Reading a minibinder interface, residue by residue

The target is a genomic island protein from Bartonella, possibly a single domain of it: MADYLPQPLQGRNLHTQQVSFLRLNFSYQDKENALKIGILPRGALITSIKVFVKTAFSDTKVKIGCTAGGNEFGEAEIKQQAVKEVKPTNQKEFIPYDEELTLYAKADKTVQAGQASIVVEFVTNH

The starting binder has 85 residues: ESFKKVAEEILSRMKSKRIARMKLNSLMNMKEKGESAKDLAEDMEDVMDYLKRKGISVELLERLIDALMPDEEEYREYLKRRLNQ

The two are predicted to dock like this:
């Protein structure tokens, strides 16, 4: 049952923004170490930060920031299996960054179980 | 000398302040929350490397180190040695 897939529109979106993702998988074994989520390129505009908690971390939060222990982009409780949206504590504007920016995550406790993923969605002017 | 005063002086010398302000505020928040000196020094290494790449003087960065960690002589000496190579 091969279907006749429509051809994508070619060349028409060469000057539109691209949607990209940074992803970090982490677990309780990372303890309280600061982890690099990834690098936002120059011109990136963050559109979403989500934490997908696959296995709960007992009474734990994860901080997300631009410094290896900061929470400039917010915190999420990861004590329940859930999807959490993280919003910047002190940022209310979605303004593109004018240089690259490394993002970090750090759990606030060392526990005996837990597994999650952080996904940062961003767009660029390309 | 207060950390906030030195940080604002550093920011006044920068063309683009947004990321530097976020990094400096993060250090101040960590200090206020009582994060360990080891963690604070590790974050300070990242911040001073960034600021040095942006042209902030070694003298000003040493003042920032002193303001950040007034009671941690060994960590201050480590950071200053690394700053000067």
């Amino acid at each position: 049952m091969a279907d006749y897939l429509p051809q994508p529109l070619q060349g028409r979106n060469l000057h539109t923004q691209q949607v990209s993702f940074l992803r970090l998988n982490f677990s309780y074994q990372d303890k309280e170490n600061a982890l690099k989520i990834g690098i936002l390129p120059r011109g990136a505009l963050i559109t979403s930060i989500k934490v997908f908690v696959k296995t709960a971390f007992s009474d734990t939060k994860v901080k997300i920031g631009c410094t290896a222990g900061g929470n400039e982009f917010g915190e999420a409780e990861i004590k329940q299996q859930a999807v959490k949206e993280v919003k910047p504590t002190n940022q209310k504007e979605f303004i593109p960054y004018d240089e690259e920016l490394t993002l970090y995550a750090k759990a606030d406790k060392t526990v005996q179980a837990g597994q999650a993923s952080i996904v940062v969605e961003f767009v660029t002017n390309h | 000398e207060s950390f906030k005063k030195v940080a604002e002086e550093i920011l006044s010398r920068m063309k683009s302040k947004r990321i530097a302000r976020m990094k400096l505020n993060s250090l101040m928040n960590m200090k206020e929350k009582g994060e360990s000196a080891k963690d604070l020094a590790e974050d300070m290494e990242d911040v001073m490397d960034y600021l040095k790449r942006k042209g902030i003087s070694v003298e000003l960065l040493e003042r920032l180190i002193d303001a950040l960690m007034p009671d941690e002589e060994e960590y201050r000496e480590y950071l200053k040695r690394r700053l000067n190579q």

The binder's second and third helices face a site made mostly of loops, including the target's Cys66 to Glu72 and Ile95 to Glu99, with Lys106 on a strand. Every structure and binding effect here is a computational prediction, not a measurement. Each variant is compared with the parent, the best design so far.

In helix 2, the binder's Lys23 hydrogen-bonds to the backbone of target Cys66. Does p.Lys23Met make the binder stickier?

Prediction: yes, stickier. Methionine packs against the target's Cys66 and Thr67, suggesting that nonpolar contact serves better here than a charged tip. This variant becomes the parent.

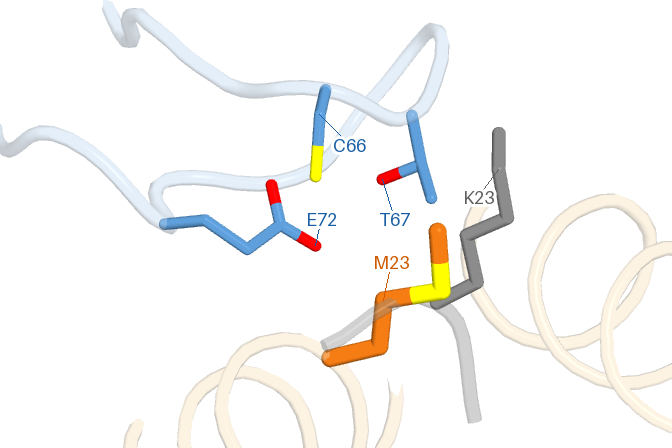
Replacement p.Lys23Met beside Cys66, Thr67 and Glu72, with the old side chain gray, the new one orange and target residues blue. These views use one predicted model apiece and draw its polar contacts as dashes; only those that persist from model to model count as bonds in the text.

Binder Ser26, on the same helix, hydrogen-bonds to target Asn71 and rests against Glu72. Is binding better after p.Ser26Met, or not?

Prediction: not better, but far worse. No reliable bound arrangement emerges. Methionine may be too long and nonpolar for this spot.

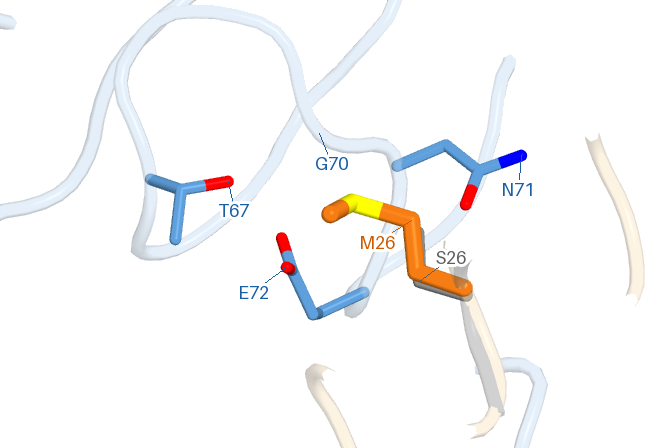
Replacement p.Ser26Met, overlaid on the parent's pose, near target Asn71 and Glu72.

In helix 3, binder Tyr50 lies against target Glu99 and hydrogen-bonds to it. What is your verdict on p.Tyr50Phe: a help, a hindrance, or neither?

Prediction: a hindrance. The ring still meets Glu99, so the missing hydroxyl and its bond are the likely cost.

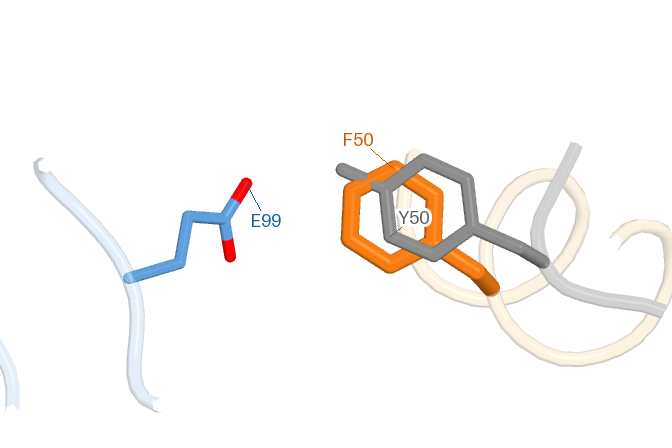
Replacement p.Tyr50Phe beside target Glu99.

Binder Asp43, also in helix 3, hydrogen-bonds to target Thr67 but sits near the like charge of Glu72. If you tried p.Asp43Asn, what would you anticipate?

Prediction: essentially no change. Asparagine keeps the bond and adds one to the target's Ala68 backbone. Apparently, relieving the repulsion is not enough, and the parent stays.

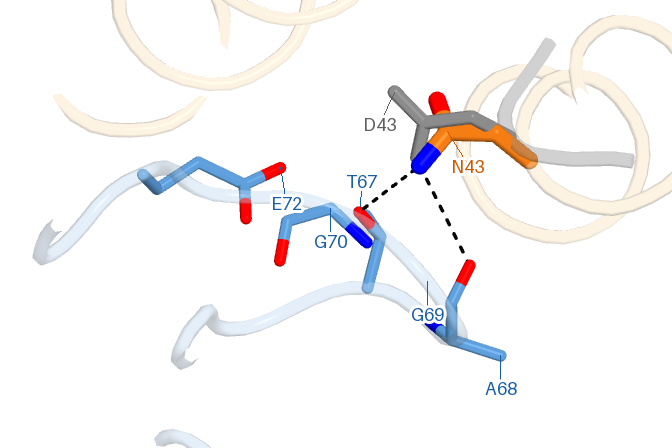
Replacement p.Asp43Asn near target Thr67, Ala68 and Glu72.

Back in helix 2, binder Met22 nestles against the target's Glu72, Phe73 and Tyr97. How would you characterise binding after p.Met22Phe?

Prediction: severely impaired. The binder finds no convincing placement, perhaps because a rigid ring cannot fit where a flexible chain does.

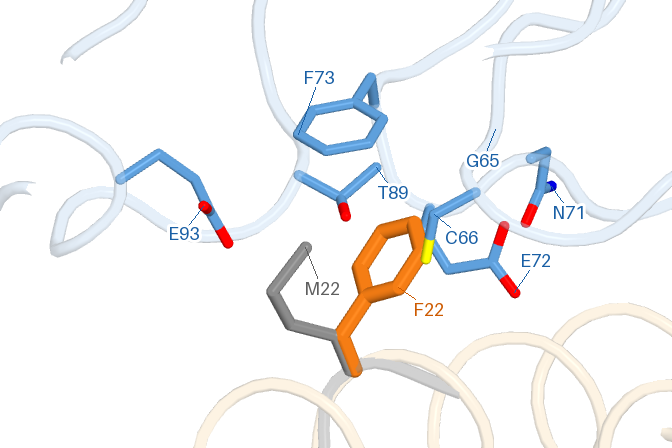
Replacement p.Met22Phe, overlaid on the parent's pose, among target Cys66, Glu72, Phe73 and Glu93.

Glu35, in a binder loop, forms a salt bridge with target Lys63, though the acidic Glu75 is close. What is the expected outcome of p.Glu35Ile?

Prediction: probably much diminished binding. The complex becomes uncertain, which suggests that the bridge is worth more than the repulsion costs.

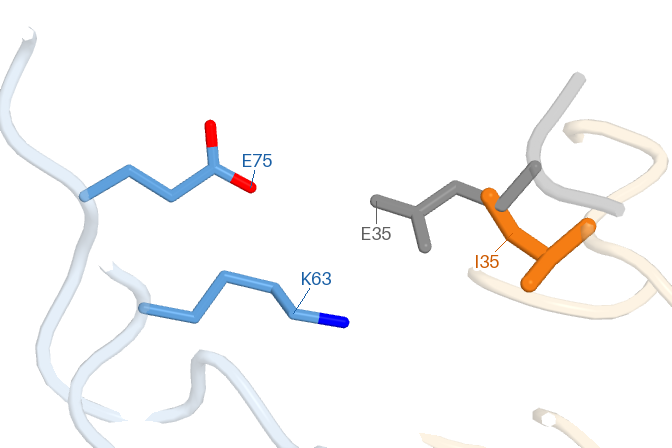
Replacement p.Glu35Ile near target Lys63 and Glu75.

In helix 3, binder Asp46 contacts target Thr67 and hydrogen-bonds to the Ala68 backbone. Does p.Asp46Asn make the binder stickier?

Prediction: no, far less sticky, with no dependable docking. A carboxylate may accept that backbone bond better than an amide, though the contacts hardly explain so large an effect.

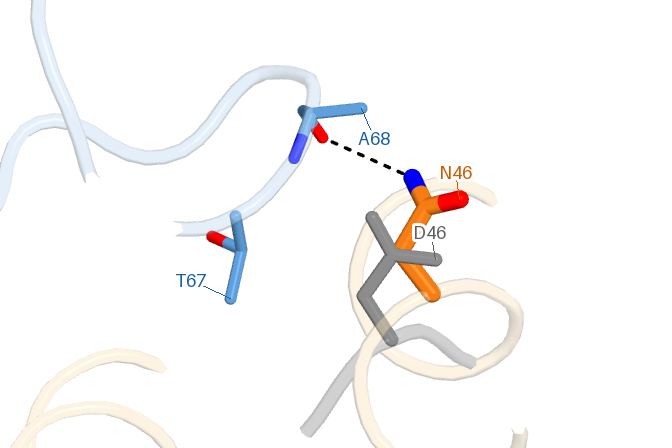
Replacement p.Asp46Asn beside target Thr67 and Ala68.

Binder Arg18, in helix 2, forms a salt bridge with target Glu93, bonds to the backbone of Ile95 and Pro96, and leans on Ile95 and Tyr97. Is binding better after p.Arg18Lys, or not?

Prediction: much worse, and the binder's placement is unresolved. Lysine keeps the charge but presumably cannot replace arginine's broad, flat array of hydrogen-bond donors.

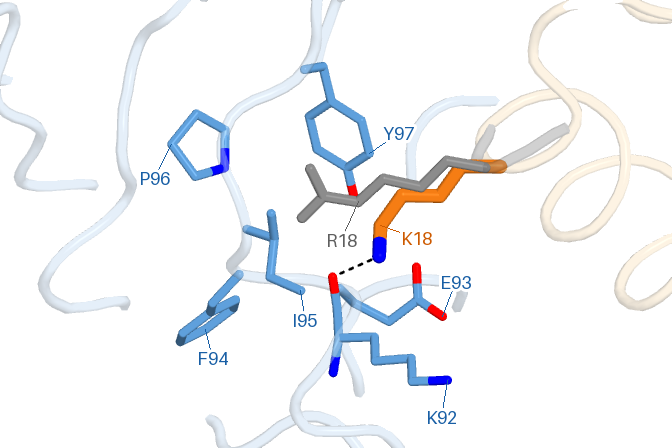
Replacement p.Arg18Lys along the target stretch from Lys92 to Tyr97.

Return to binder Asp43, still bonded to target Thr67 and close to Glu72. Is p.Asp43Gly a help, a hindrance, or neither?

Prediction: a great help. Glycine only grazes the target's Thr67 and Ala68, but contacts appear elsewhere: binder Ser26 bonds to Glu72, Met30 meets Gly69, and Lys38 bonds to the Glu32 backbone. Others go, including binder Met23's packing against Cys66. Since asparagine changes little, the gain plausibly comes from making room for the target loop. This variant becomes the parent.

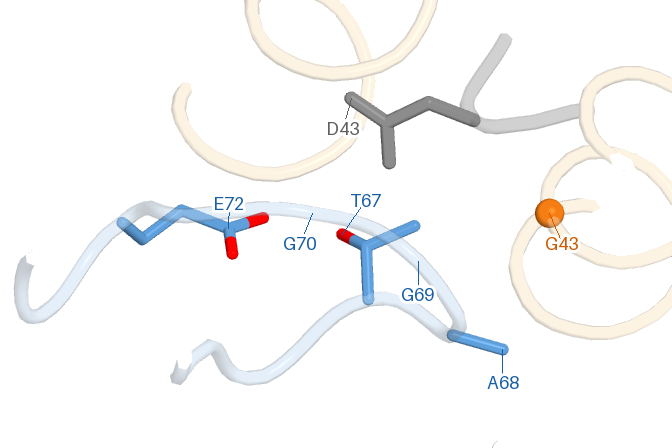
Replacement p.Asp43Gly facing target Thr67, Ala68 and Glu72.

Binder Asp46 now touches and hydrogen-bonds to both the target's Ala68 backbone and Tyr104. What would you anticipate from p.Asp46Ile?

Prediction: a decline. Isoleucine packs against Tyr104 but makes neither bond. Together with the asparagine result, this suggests a preference for the carboxylate.

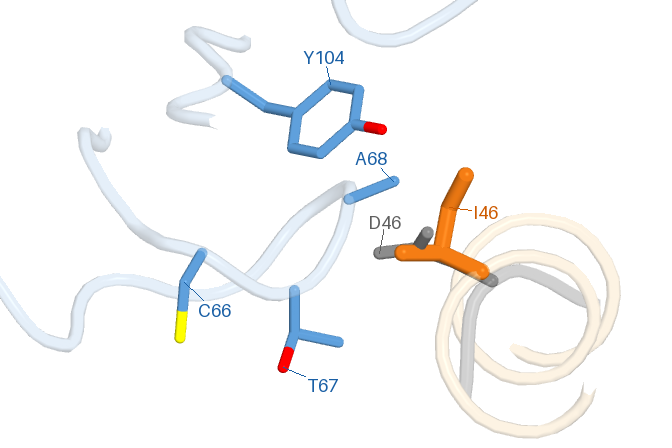
Replacement p.Asp46Ile near target Ala68 and Tyr104.

Binder Ser26 now sits against target Glu72 and hydrogen-bonds to it. How would you characterise binding after p.Ser26Asn?

Prediction: greatly impaired, with no credible bound structure. Polar asparagine fares as poorly as methionine, so size is the likely limit.

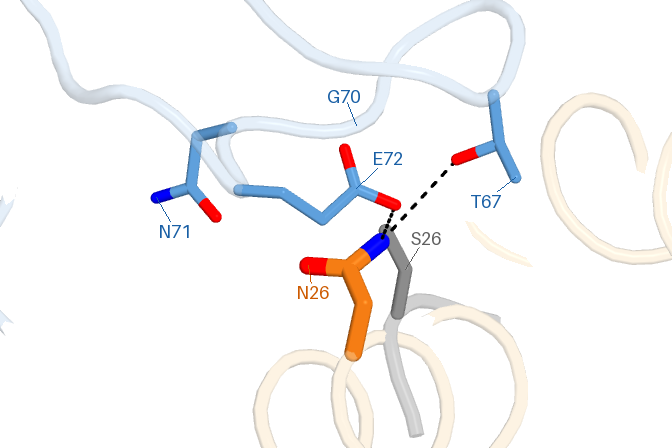
Replacement p.Ser26Asn near target Asn71 and Glu72.

In helix 3, binder Glu42 contacts the target's Asn33, Ala34 and Ala68, bonds to the Ala34 backbone and forms a salt bridge with Lys106. What is the expected outcome of p.Glu42Arg?

Prediction: probably diminished binding. Arginine retains only the Ala68 contact, and binder Lys38 loses its bonds to target Glu32 and Asn33. A positive charge is likely unwelcome beside Lys106.

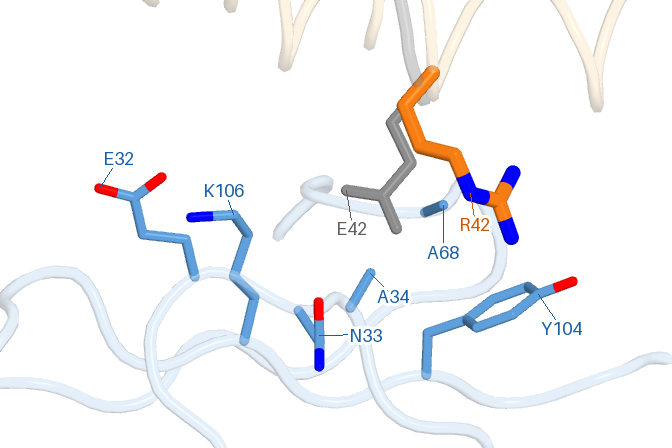
Replacement p.Glu42Arg near target Asn33, Ala34, Ala68 and Lys106.

Binder Asp39, a turn away, also forms a salt bridge with target Lys106. Does p.Asp39Leu make the binder stickier?

Prediction: no, much less sticky. Leucine touches the target's Asn33, Gly69 and Lys106, but the bridge is gone, as are binder Lys38's bonds. Packing seems a poor substitute for charge pairing here.

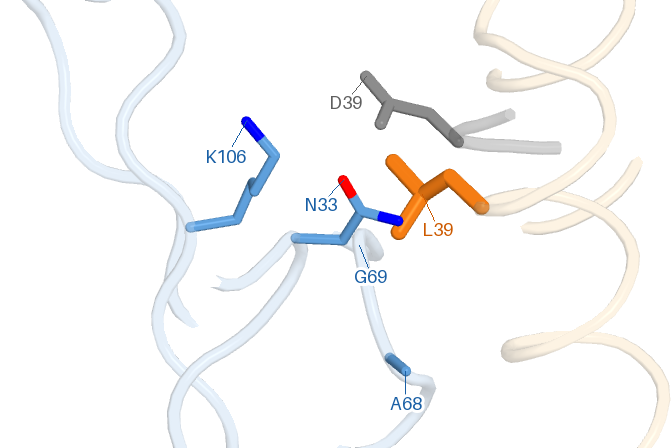
Replacement p.Asp39Leu among target Asn33, Gly69 and Lys106.

Binder Gly43 just brushes the target's Thr67 and Ala68. Is binding better after p.Gly43Ala, or not?

Prediction: far worse. Alanine makes equally scant contact, yet binder Lys38 and Glu42 both lose touch with target Asn33. Even a methyl group may shift the helix, although the local contacts show no cause.

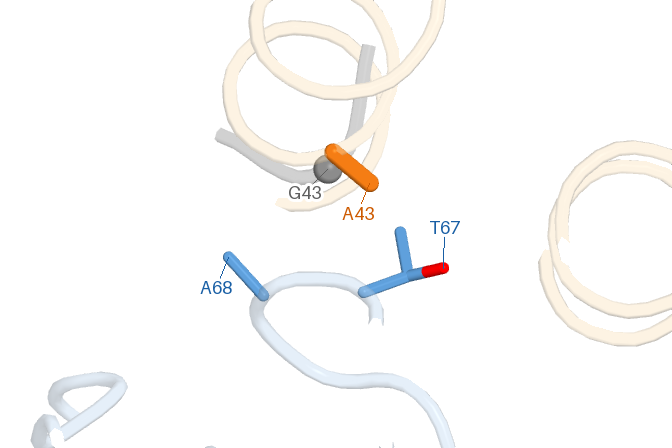
Replacement p.Gly43Ala beside target Thr67 and Ala68.

In this parent, binder Glu35 still pairs with target Lys63. What is your verdict on p.Glu35Ile in this setting?

Prediction: a serious hindrance. Again no trustworthy complex forms, consistent with the salt bridge mattering in both parents.

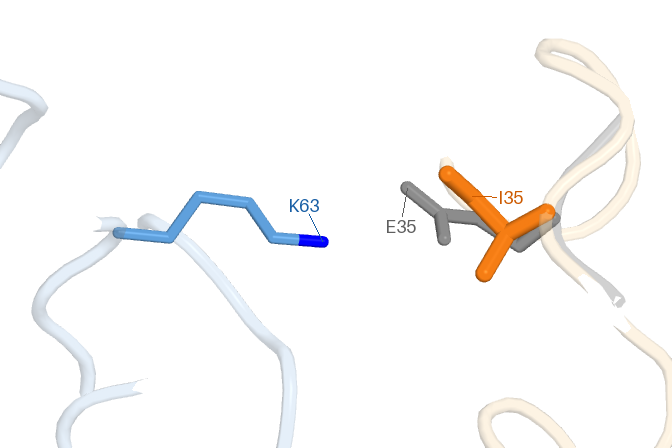
Replacement p.Glu35Ile, overlaid on the parent's pose, near target Lys63.

Binder Met22 now lies against the target's Cys66, Glu72, Glu93 and Tyr97. What would you anticipate from p.Met22Ile?

Prediction: a decline. Isoleucine keeps the other partners but misses Cys66. With phenylalanine also disfavored, the pocket seems to suit a long, unbranched chain.

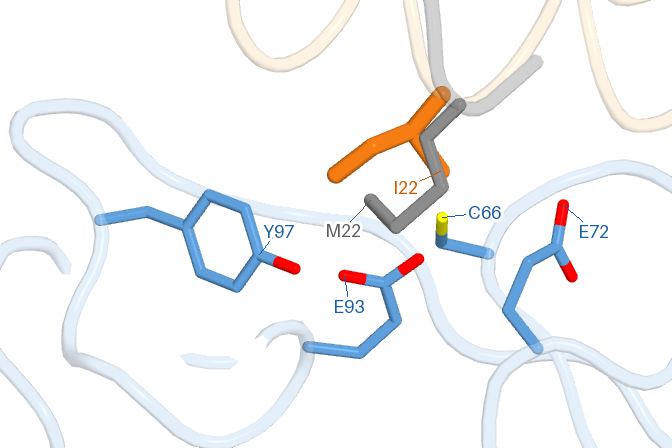
Replacement p.Met22Ile among target Cys66, Glu72, Glu93 and Tyr97.

The best design carries p.Lys23Met and p.Asp43Gly, and is predicted to bind far better than the start, with a confidently modelled interface: ESFKKVAEEILSRMKSKRIARMMLNSLMNMKEKGESAKDLAEGMEDVMDYLKRKGISVELLERLIDALMPDEEEYREYLKRRLNQ

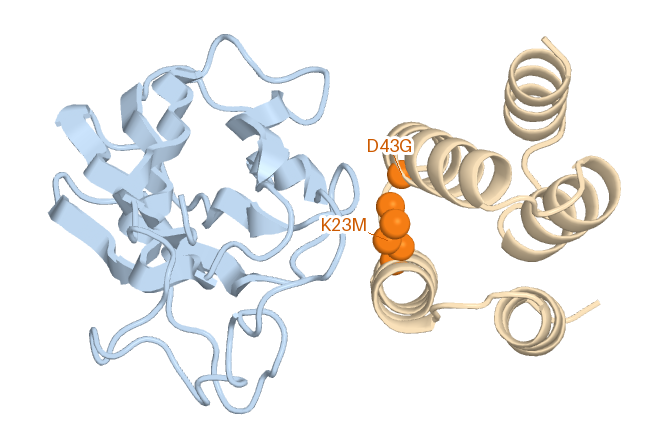
The final complex, with the target pale blue, the binder pale orange and the changed side chains as orange spheres.

What does this target want? On the binder's helix 2, the predictions favor arginine at 18 to grip the target backbone around Ile95, flexible methionine at 22, and small serine at 26 beside target Glu72. Methionine is preferred to lysine at 23, though it is not a prominent contact in the final complex. On helix 3, they favor glycine at 43, facing the target's Thr67 and Ala68, and a tyrosine hydroxyl at 50 for target Glu99.

They also favor acidic binder residues: Glu35 for target Lys63, Asp39 and Glu42 for Lys106, and Asp46 for Ala68 and Tyr104. Binder Ile19, Met30, Lys38 and Lys54 add contacts but remain untested. The predictions argue against neutralising or reversing those acids, enlarging positions 26 or 43, putting a ring or branch at 22, and assuming that a similar side chain will do the same job.